# Editing a nanobody against archaeal elongation factor 1-beta

The target is elongation factor 1-beta from Archaea: MATVGVIIQVVPGSPDADFDKISEECSKLIKAFAETERVDVKLEPMAFGLKAIKLLFLMEEEKGDLEPLEEQLKKVEGVQNAETIDVRRTIG

The starting binder is a nanobody, numbered sequentially along its chain: DVQLQASGGGSVQAGGSLRLSCVASQNVSSFYALGWYRQVPGSQRERVALIFGDILVYAGSVEGRFTISRDNAKNSIYLQMNNLKPEDSAVYYCRAVDDNGYWGQGTQVTVSS

Folding the sequences together gives this model.
Amino acid sequence: MATVGVIIQVVPGSPDADFDKISEECSKLIKAFAETERVDVKLEPMAFGLKAIKLLFLMEEEKGDLEPLEEQLKKVEGVQNAETIDVRRTIG
Amino acid sequence: DVQLQASGGGSVQAGGSLRLSCVASQNVSSFYALGWYRQVPGSQRERVALIFGDILVYAGSVEGRFTISRDNAKNSIYLQMNNLKPEDSAVYYCRAVDDNGYWGQGTQVTVSS
Repeated sequence: MATVGVIIQVVPGSPDADFDKISEECSKLIKAFAETERVDVKLEPMAFGLKAIKLLFLMEEEKGDLEPLEEQLKKVEGVQNAETIDVRRTIG
Repeated sequence: DVQLQASGGGSVQAGGSLRLSCVASQNVSSFYALGWYRQVPGSQRERVALIFGDILVYAGSVEGRFTISRDNAKNSIYLQMNNLKPEDSAVYYCRAVDDNGYWGQGTQVTVSS
């Protein structure tokens, strides 16, 4: 059973977005899909006063493709885009 | 607190069908995810099917043979299992997820050759 580390980048549509609320909702969806207890959140500056939200978590590879998760993250209020930017196998 | 009650397990010959049901004590439309899991003694529970928002996700081993569905009016989720194989034998559990995760009691499925 292989575990992968995943980073998903969520881009809010406005500098005035409620980043904490967006991060909380996205983390709940990730926990439900990936069945993980921990999602690390990092805010990183982008151009024009926007910030990206990076969500880092572990997932068993057999849970399948991340496309369903990305699709639901895009539906969170205030989210313009959600995209997987890194997937790496972990070595135990 | 949320209670889930699973039923519909039983014994069937390979190639047969079973339908599992799970009744929730509250509105199933309020959950982020609804799913069916299975466990063989000595192993971890394996996710078999998931309703995630409006999207259905299946384990590769059951895709094309199993169908998850829900009936909001009956606060129920279902797992239709067709073309059953001996390796599908397990205890099946339903799960619902909001801010917390909730498990139903298991229902045994036994598929004989």

All structures and binding outcomes here are computational predictions, and none has been measured.

## Arginine in place of Tyr32, methionine in place of Leu50

Problem: How does the starting binder fare with arginine in place of Tyr32 in CDR1 and methionine in place of Leu50 in CDR2?

Solution: The pair is predicted to be advantageous, and this candidate becomes the current lead. Tyr32 rests against the target's Lys28. Arginine keeps that contact, despite the like charge, and adds a salt bridge to the target's Glu25. Methionine packs against the target's Phe33, which leucine only grazes, and the binder's Asp99 now also packs against Lys28. Either edit could account for the gain.

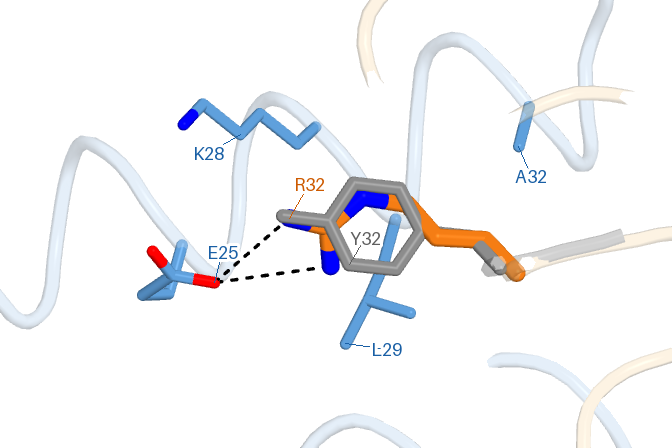
Arginine in place of Tyr32, with the old side chain gray, the new one orange, and target residues Glu25, Lys28, Leu29 and Ala32 blue. Only one of the repeated predictions is pictured each time, with dashes for its possible hydrogen bonds; the description keeps to bonds found in a majority of the models.

## Valine in place of Phe52

Problem: What happens with valine in place of Phe52 in CDR2?

Solution: The modelled interaction gets far weaker. Phe52 lies against the target's Leu29, Phe33, Pro68, Leu69 and Gln72, a mostly nonpolar patch. With valine, no reliable pose emerges, probably because it is too small to cover that surface.

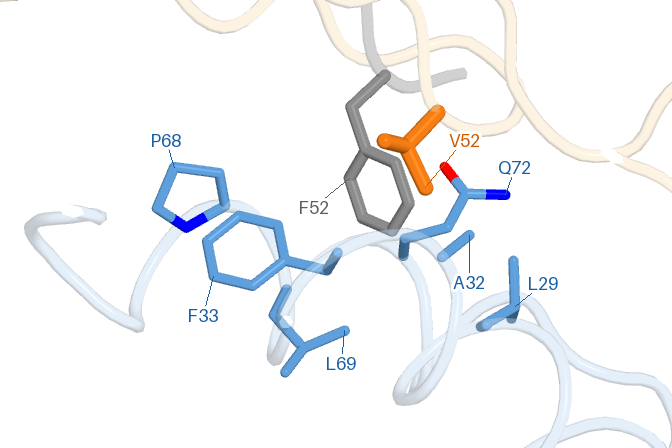
Valine in place of Phe52, with target residues Leu29, Phe33, Pro68, Leu69 and Gln72.

## Glycine in place of Arg32

Problem: What does glycine in place of Arg32 do?

Solution: It is predicted to be severely damaging, and the binder's placement becomes uncertain. Glycine has no side chain to pair with the target's Glu25 or lean on its Lys28, and it may also loosen CDR1.

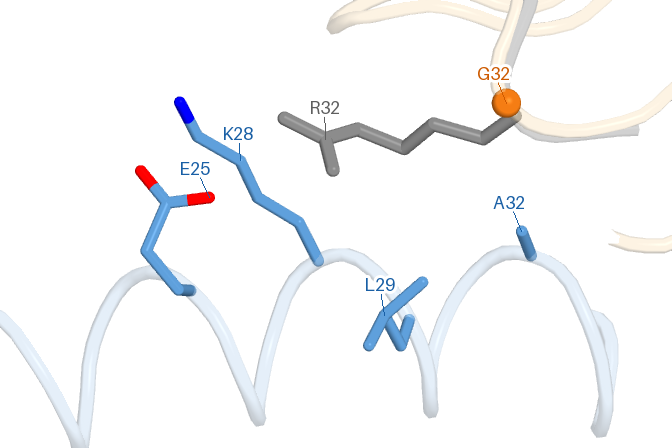
Glycine in place of Arg32, near the target's Glu25, Lys28, Leu29 and Ala32.

## Tryptophan in place of Met50

Problem: How does tryptophan in place of Met50 compare with the current lead?

Solution: The modelled interaction is much weaker, with no dependable pose. Slender, flexible methionine fits against the target's Phe33, where a rigid double ring may simply lack room.

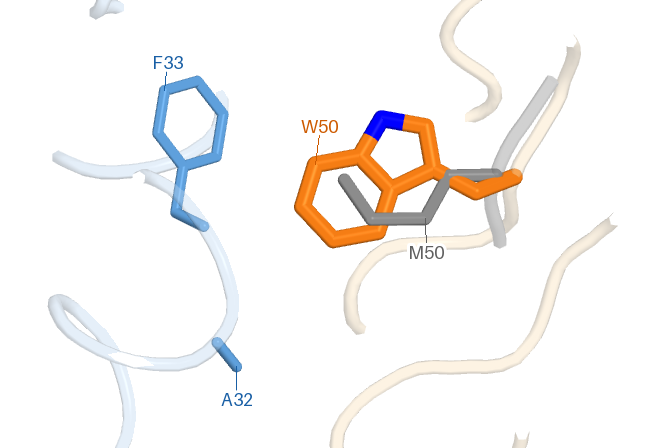
Tryptophan in place of Met50, beside the target's Ala32 and Phe33.

## Isoleucine in place of Ala33, arginine in place of Phe52

Problem: What follows from isoleucine in place of Ala33 in CDR1, together with arginine in place of Phe52?

Solution: This candidate is predicted to be highly damaging, and it cannot be placed with confidence. The binder's Ala33 only brushes the target's Ala32, so isoleucine adds bulk at the edge of a contact. Arginine brings charge to the nonpolar patch that Phe52 covers. That seems the likelier culprit, but the edits are not separated.

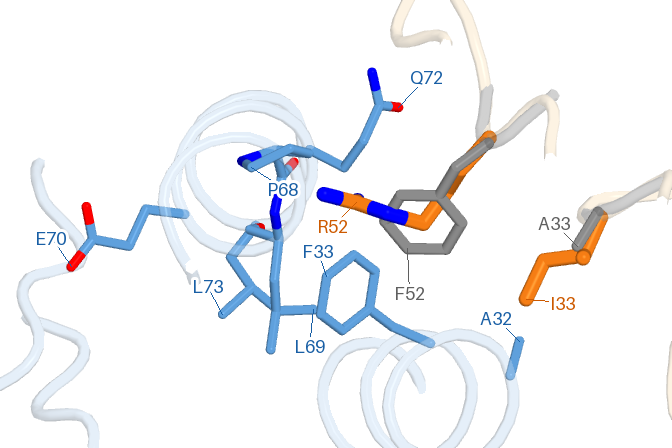
Arginine in place of Phe52 and isoleucine in place of Ala33, laid onto the earlier design's pose, with target residues Ala32, Phe33, Pro68, Leu69 and Gln72.

## Tyrosine in place of Arg32 and Gly53

Problem: What comes of tyrosine in place of both Arg32 and, in CDR2, Gly53?

Solution: The modelled interaction weakens sharply, leaving no trustworthy pose. Tyrosine at 32 gives up the salt bridge to the target's Glu25, although the starting design has a pose with that same residue. Suspicion therefore also falls on position 53, where a large ring replaces a glycine just touching the target's Gln72.

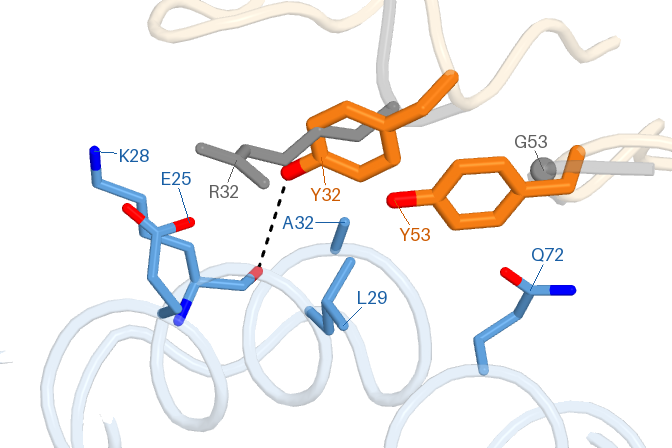
Tyrosine in place of Arg32 and Gly53, with target residues Glu25, Lys28 and Gln72.

## Phenylalanine in place of Arg95, leucine in place of Val97

Problem: In CDR3, what is the effect of phenylalanine in place of Arg95 and leucine in place of Val97?

Solution: Together they are predicted to be very damaging, and the pose is unresolved. Arg95 has only marginal contact with the target's Glu35, while Val97 packs against the target's Ala32. Losing positive charge near the glutamate could matter, as could crowding the alanine.

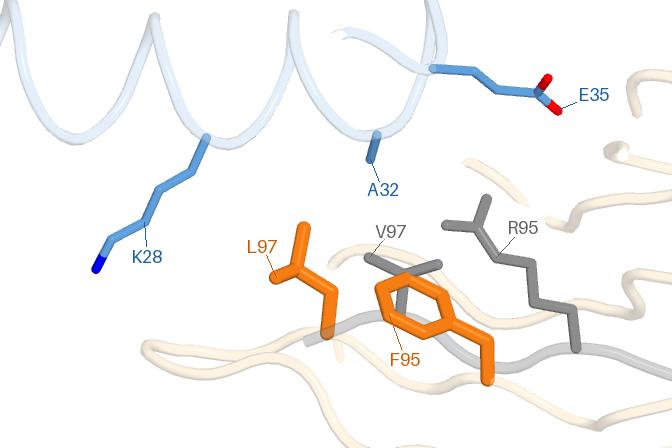
Leucine in place of Val97 and phenylalanine in place of Arg95, near the target's Lys28, Ala32 and Glu35.

## Leucine in place of Ile55

Problem: What changes with leucine in place of Ile55 in CDR2?

Solution: The edit is predicted to be tolerated, with about the same result, so the current lead stays. Both isomers pack against the target's Pro68 and Glu71. Leucine also reaches its Gln72, to no evident benefit.

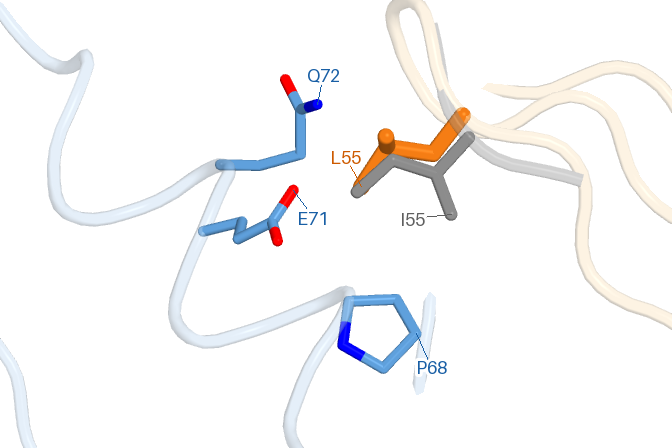
Leucine in place of Ile55, with the target's Pro68, Glu71 and Gln72.

## Aspartate in place of Arg32

Problem: How does the binder respond to aspartate in place of Arg32?

Solution: The modelled interaction becomes far weaker, and no convincing pose is found. Aspartate might seem a partner for the target's Lys28, but it is short and would put negative charge near its Glu25, plausibly trading attraction for repulsion.

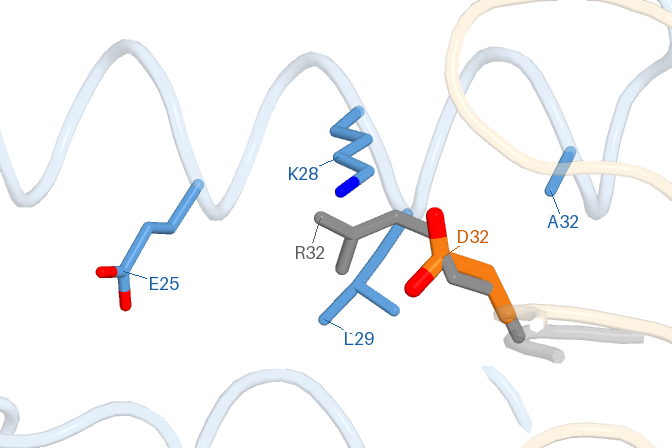
Aspartate in place of Arg32, near the target's Glu25, Lys28, Leu29 and Ala32.

## Glutamine in place of Arg32

Problem: And what of glutamine in place of Arg32?

Solution: It is predicted to be damaging, though less so than glycine or aspartate. The salt bridge to the target's Glu25 disappears, and glutamine merely skims the target's Lys28 and Ala32. The series suggests that both reach and positive charge count here.

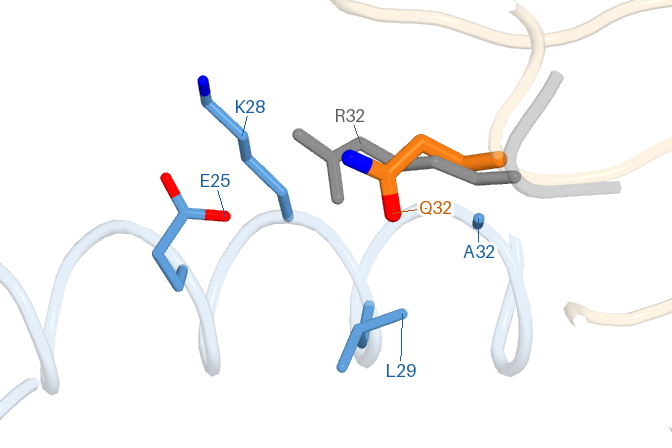
Glutamine in place of Arg32, with target residues Glu25, Lys28, Leu29 and Ala32.

## Glutamine in place of Arg95, serine in place of Asp99

Problem: Where do glutamine in place of Arg95 and serine in place of Asp99, both in CDR3, leave the design?

Solution: The modelled interaction gets much weaker, and the binder has no clear placement. Serine cannot replace the salt bridge from Asp99 to the target's Lys28, and glutamine removes a positive charge near the target's Glu35. Their shares of the loss are unknown.

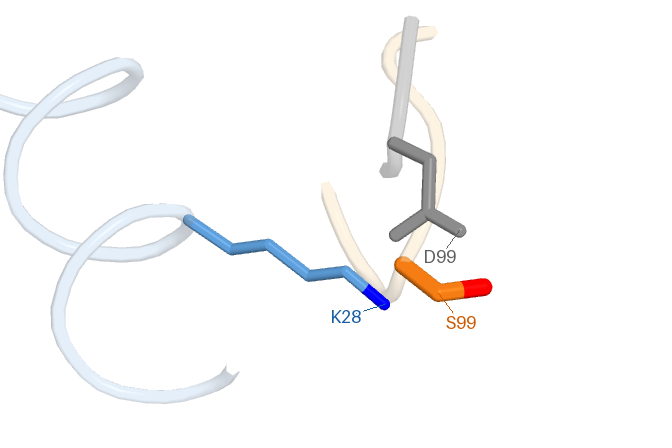
Serine in place of Asp99, beside the target's Lys28.

## Serine in place of Ile55

Problem: What does serine in place of Ile55 do?

Solution: The modelled interaction gets far stronger, and this candidate becomes the current lead. Serine still packs against the target's Pro68, but forms a hydrogen bond to its Glu71 where isoleucine only makes contact. The binder's Phe52 now reaches the target's Ala32 too. A small hydroxyl-bearing residue probably suits the carboxylate and lets the loop settle closer.

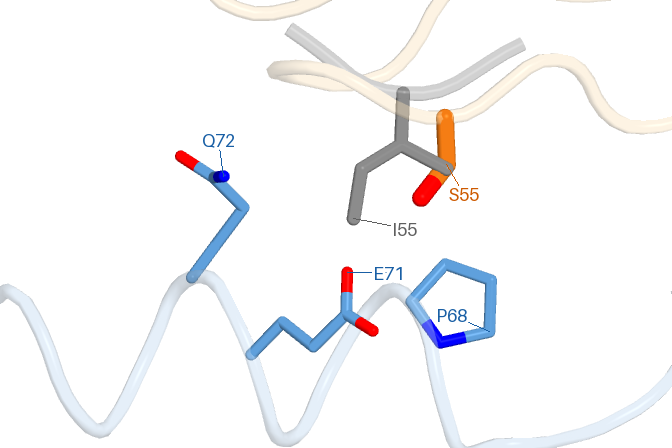
Serine in place of Ile55, with the target's Pro68, Glu71 and Gln72.

## Tyrosine in place of Phe52, alanine in place of Gly53

Problem: How do tyrosine in place of Phe52 and alanine in place of Gly53 affect the current lead?

Solution: They are predicted to be severely damaging. Tyrosine keeps most of the ring's contacts, but hydrogen-bonds to the backbone of the target's Leu29 instead of packing against that residue. Alanine presses on the target's Gln72, and the binder's Ser55 loses its hydrogen bond to the target's Glu71. Either addition may nudge CDR2 out of position, so new contacts need not mean a better fit.

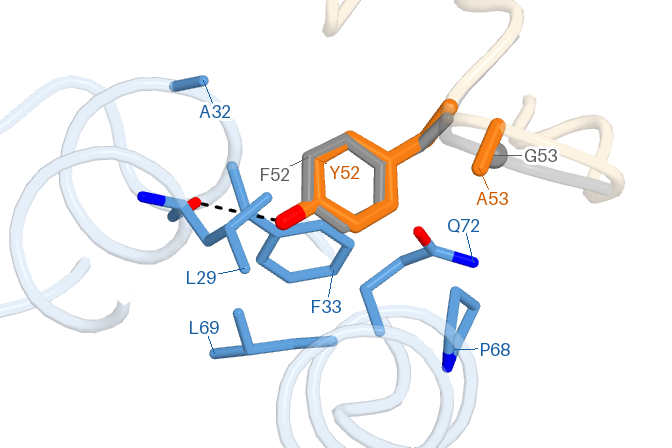
Tyrosine in place of Phe52 and alanine in place of Gly53, with target residues Leu29, Phe33, Pro68 and Gln72.

## Leucine in place of Val97

Problem: What does leucine in place of Val97 do on its own?

Solution: The modelled interaction weakens greatly. Both residues pack against the target's Ala32, so the contacts do not explain the loss. This edit may also have contributed to the earlier result with phenylalanine at 95.

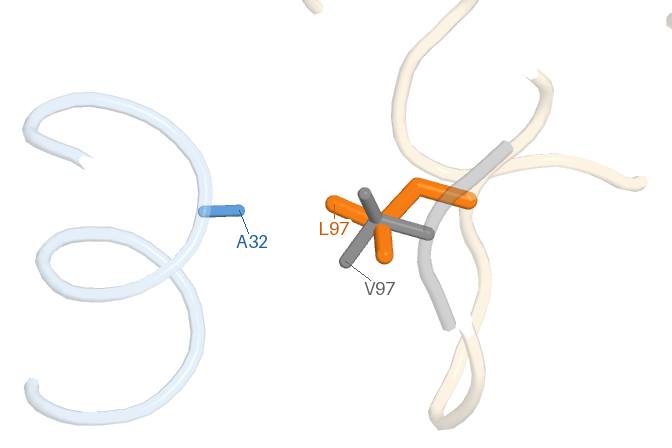
Leucine in place of Val97, beside the target's Ala32.

## Phenylalanine in place of Ser55

Problem: How does phenylalanine in place of Ser55 fare?

Solution: It is predicted to be damaging. The ring spreads over the target's Glu67, Pro68 and Glu71, but the hydrogen bond to Glu71 goes, and the binder's Phe52 loses contact with the target's Ala32. This acidic edge appears to favor a small polar partner over extra nonpolar surface.

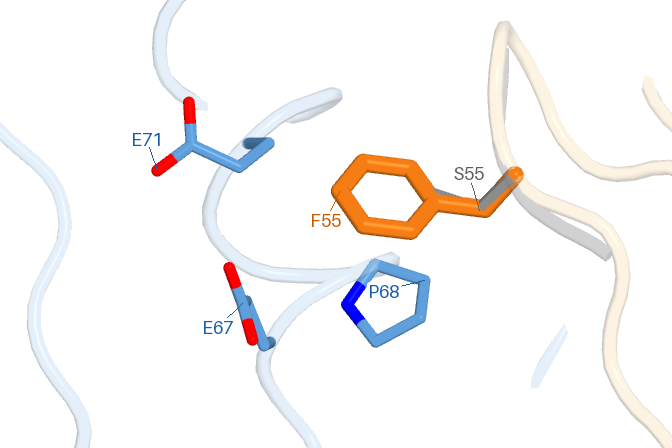
Phenylalanine in place of Ser55, with the target's Glu67, Pro68 and Glu71.

## Arginine in place of Ala33, lysine in place of Arg95

Problem: What results from arginine in place of Ala33 and lysine in place of Arg95?

Solution: The modelled interaction gets far weaker, with no credible pose. Lysine preserves the charge near the target's Glu35, while arginine puts a long, charged chain where alanine just meets the target's Ala32. Crowding there is plausible, though neither edit is tested alone.

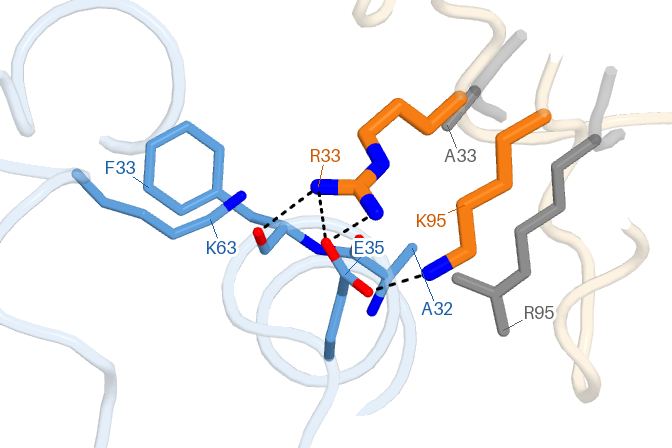
Arginine in place of Ala33 and lysine in place of Arg95, with target residues Ala32, Phe33, Glu35 and Lys63.

## Glutamate in place of Asp99

Problem: What is the effect of glutamate in place of Asp99?

Solution: The prediction is that it is damaging. Glutamate keeps the packing and salt bridge with the target's Lys28, but its longer chain brings negative charge close to the target's Glu25. That repulsion probably explains the loss.

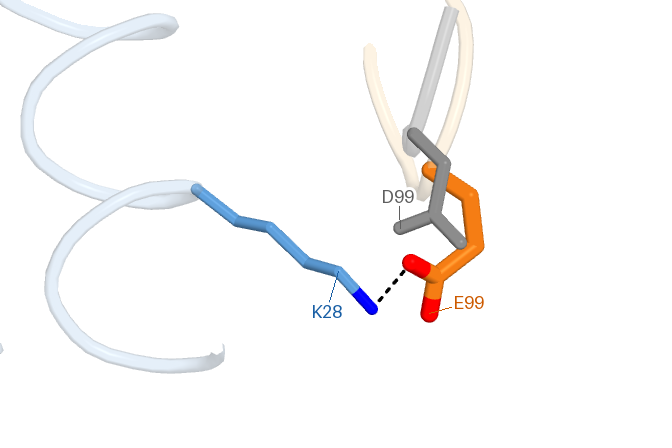
Glutamate in place of Asp99, beside the target's Lys28.

## The resulting design

The best design carries arginine in place of Tyr32, methionine in place of Leu50 and serine in place of Ile55. Its predicted interaction is far stronger than the starting binder's, and the modelled interface is moderately confident.

Its sequence is: DVQLQASGGGSVQAGGSLRLSCVASQNVSSFRALGWYRQVPGSQRERVAMIFGDSLVYAGSVEGRFTISRDNAKNSIYLQMNNLKPEDSAVYYCRAVDDNGYWGQGTQVTVSS

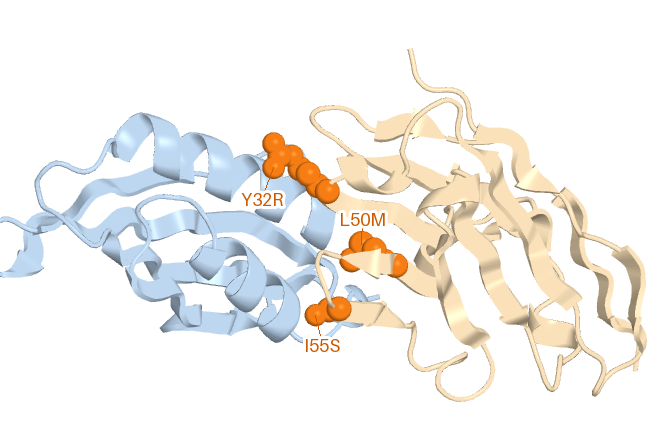
The whole final complex, with the target pale blue, the binder pale orange and the side chains that differ from the start as orange spheres.

## What this target wants from a binder

The predictions favor a close-fitting nonpolar center on the target's helices. The binder's Phe52 covers the patch around the target's Leu29, Phe33, Pro68 and Leu69, while flexible Met50 meets the target's Phe33 and compact Val97 meets the target's Ala32.

Around that center, they favor well-matched polar partners: long, positive Arg32 for the target's Glu25, short, acidic Asp99 for its Lys28, and small Ser55 for its Glu71. The binder's framework residues Tyr37 and Arg47 also engage the target's Glu35, and the binder's Asp54 pairs with the target's Lys75, though these positions are never edited.

The predictions argue against valine at binder position 52, tryptophan at 50, leucine at 97, large nonpolar residues at 55, and negative charge near the target's Glu25. Enlarging the binder's Ala33 or Gly53, or replacing its Arg95, also accompanies large predicted losses, but only in paired edits, so those cautions are less certain.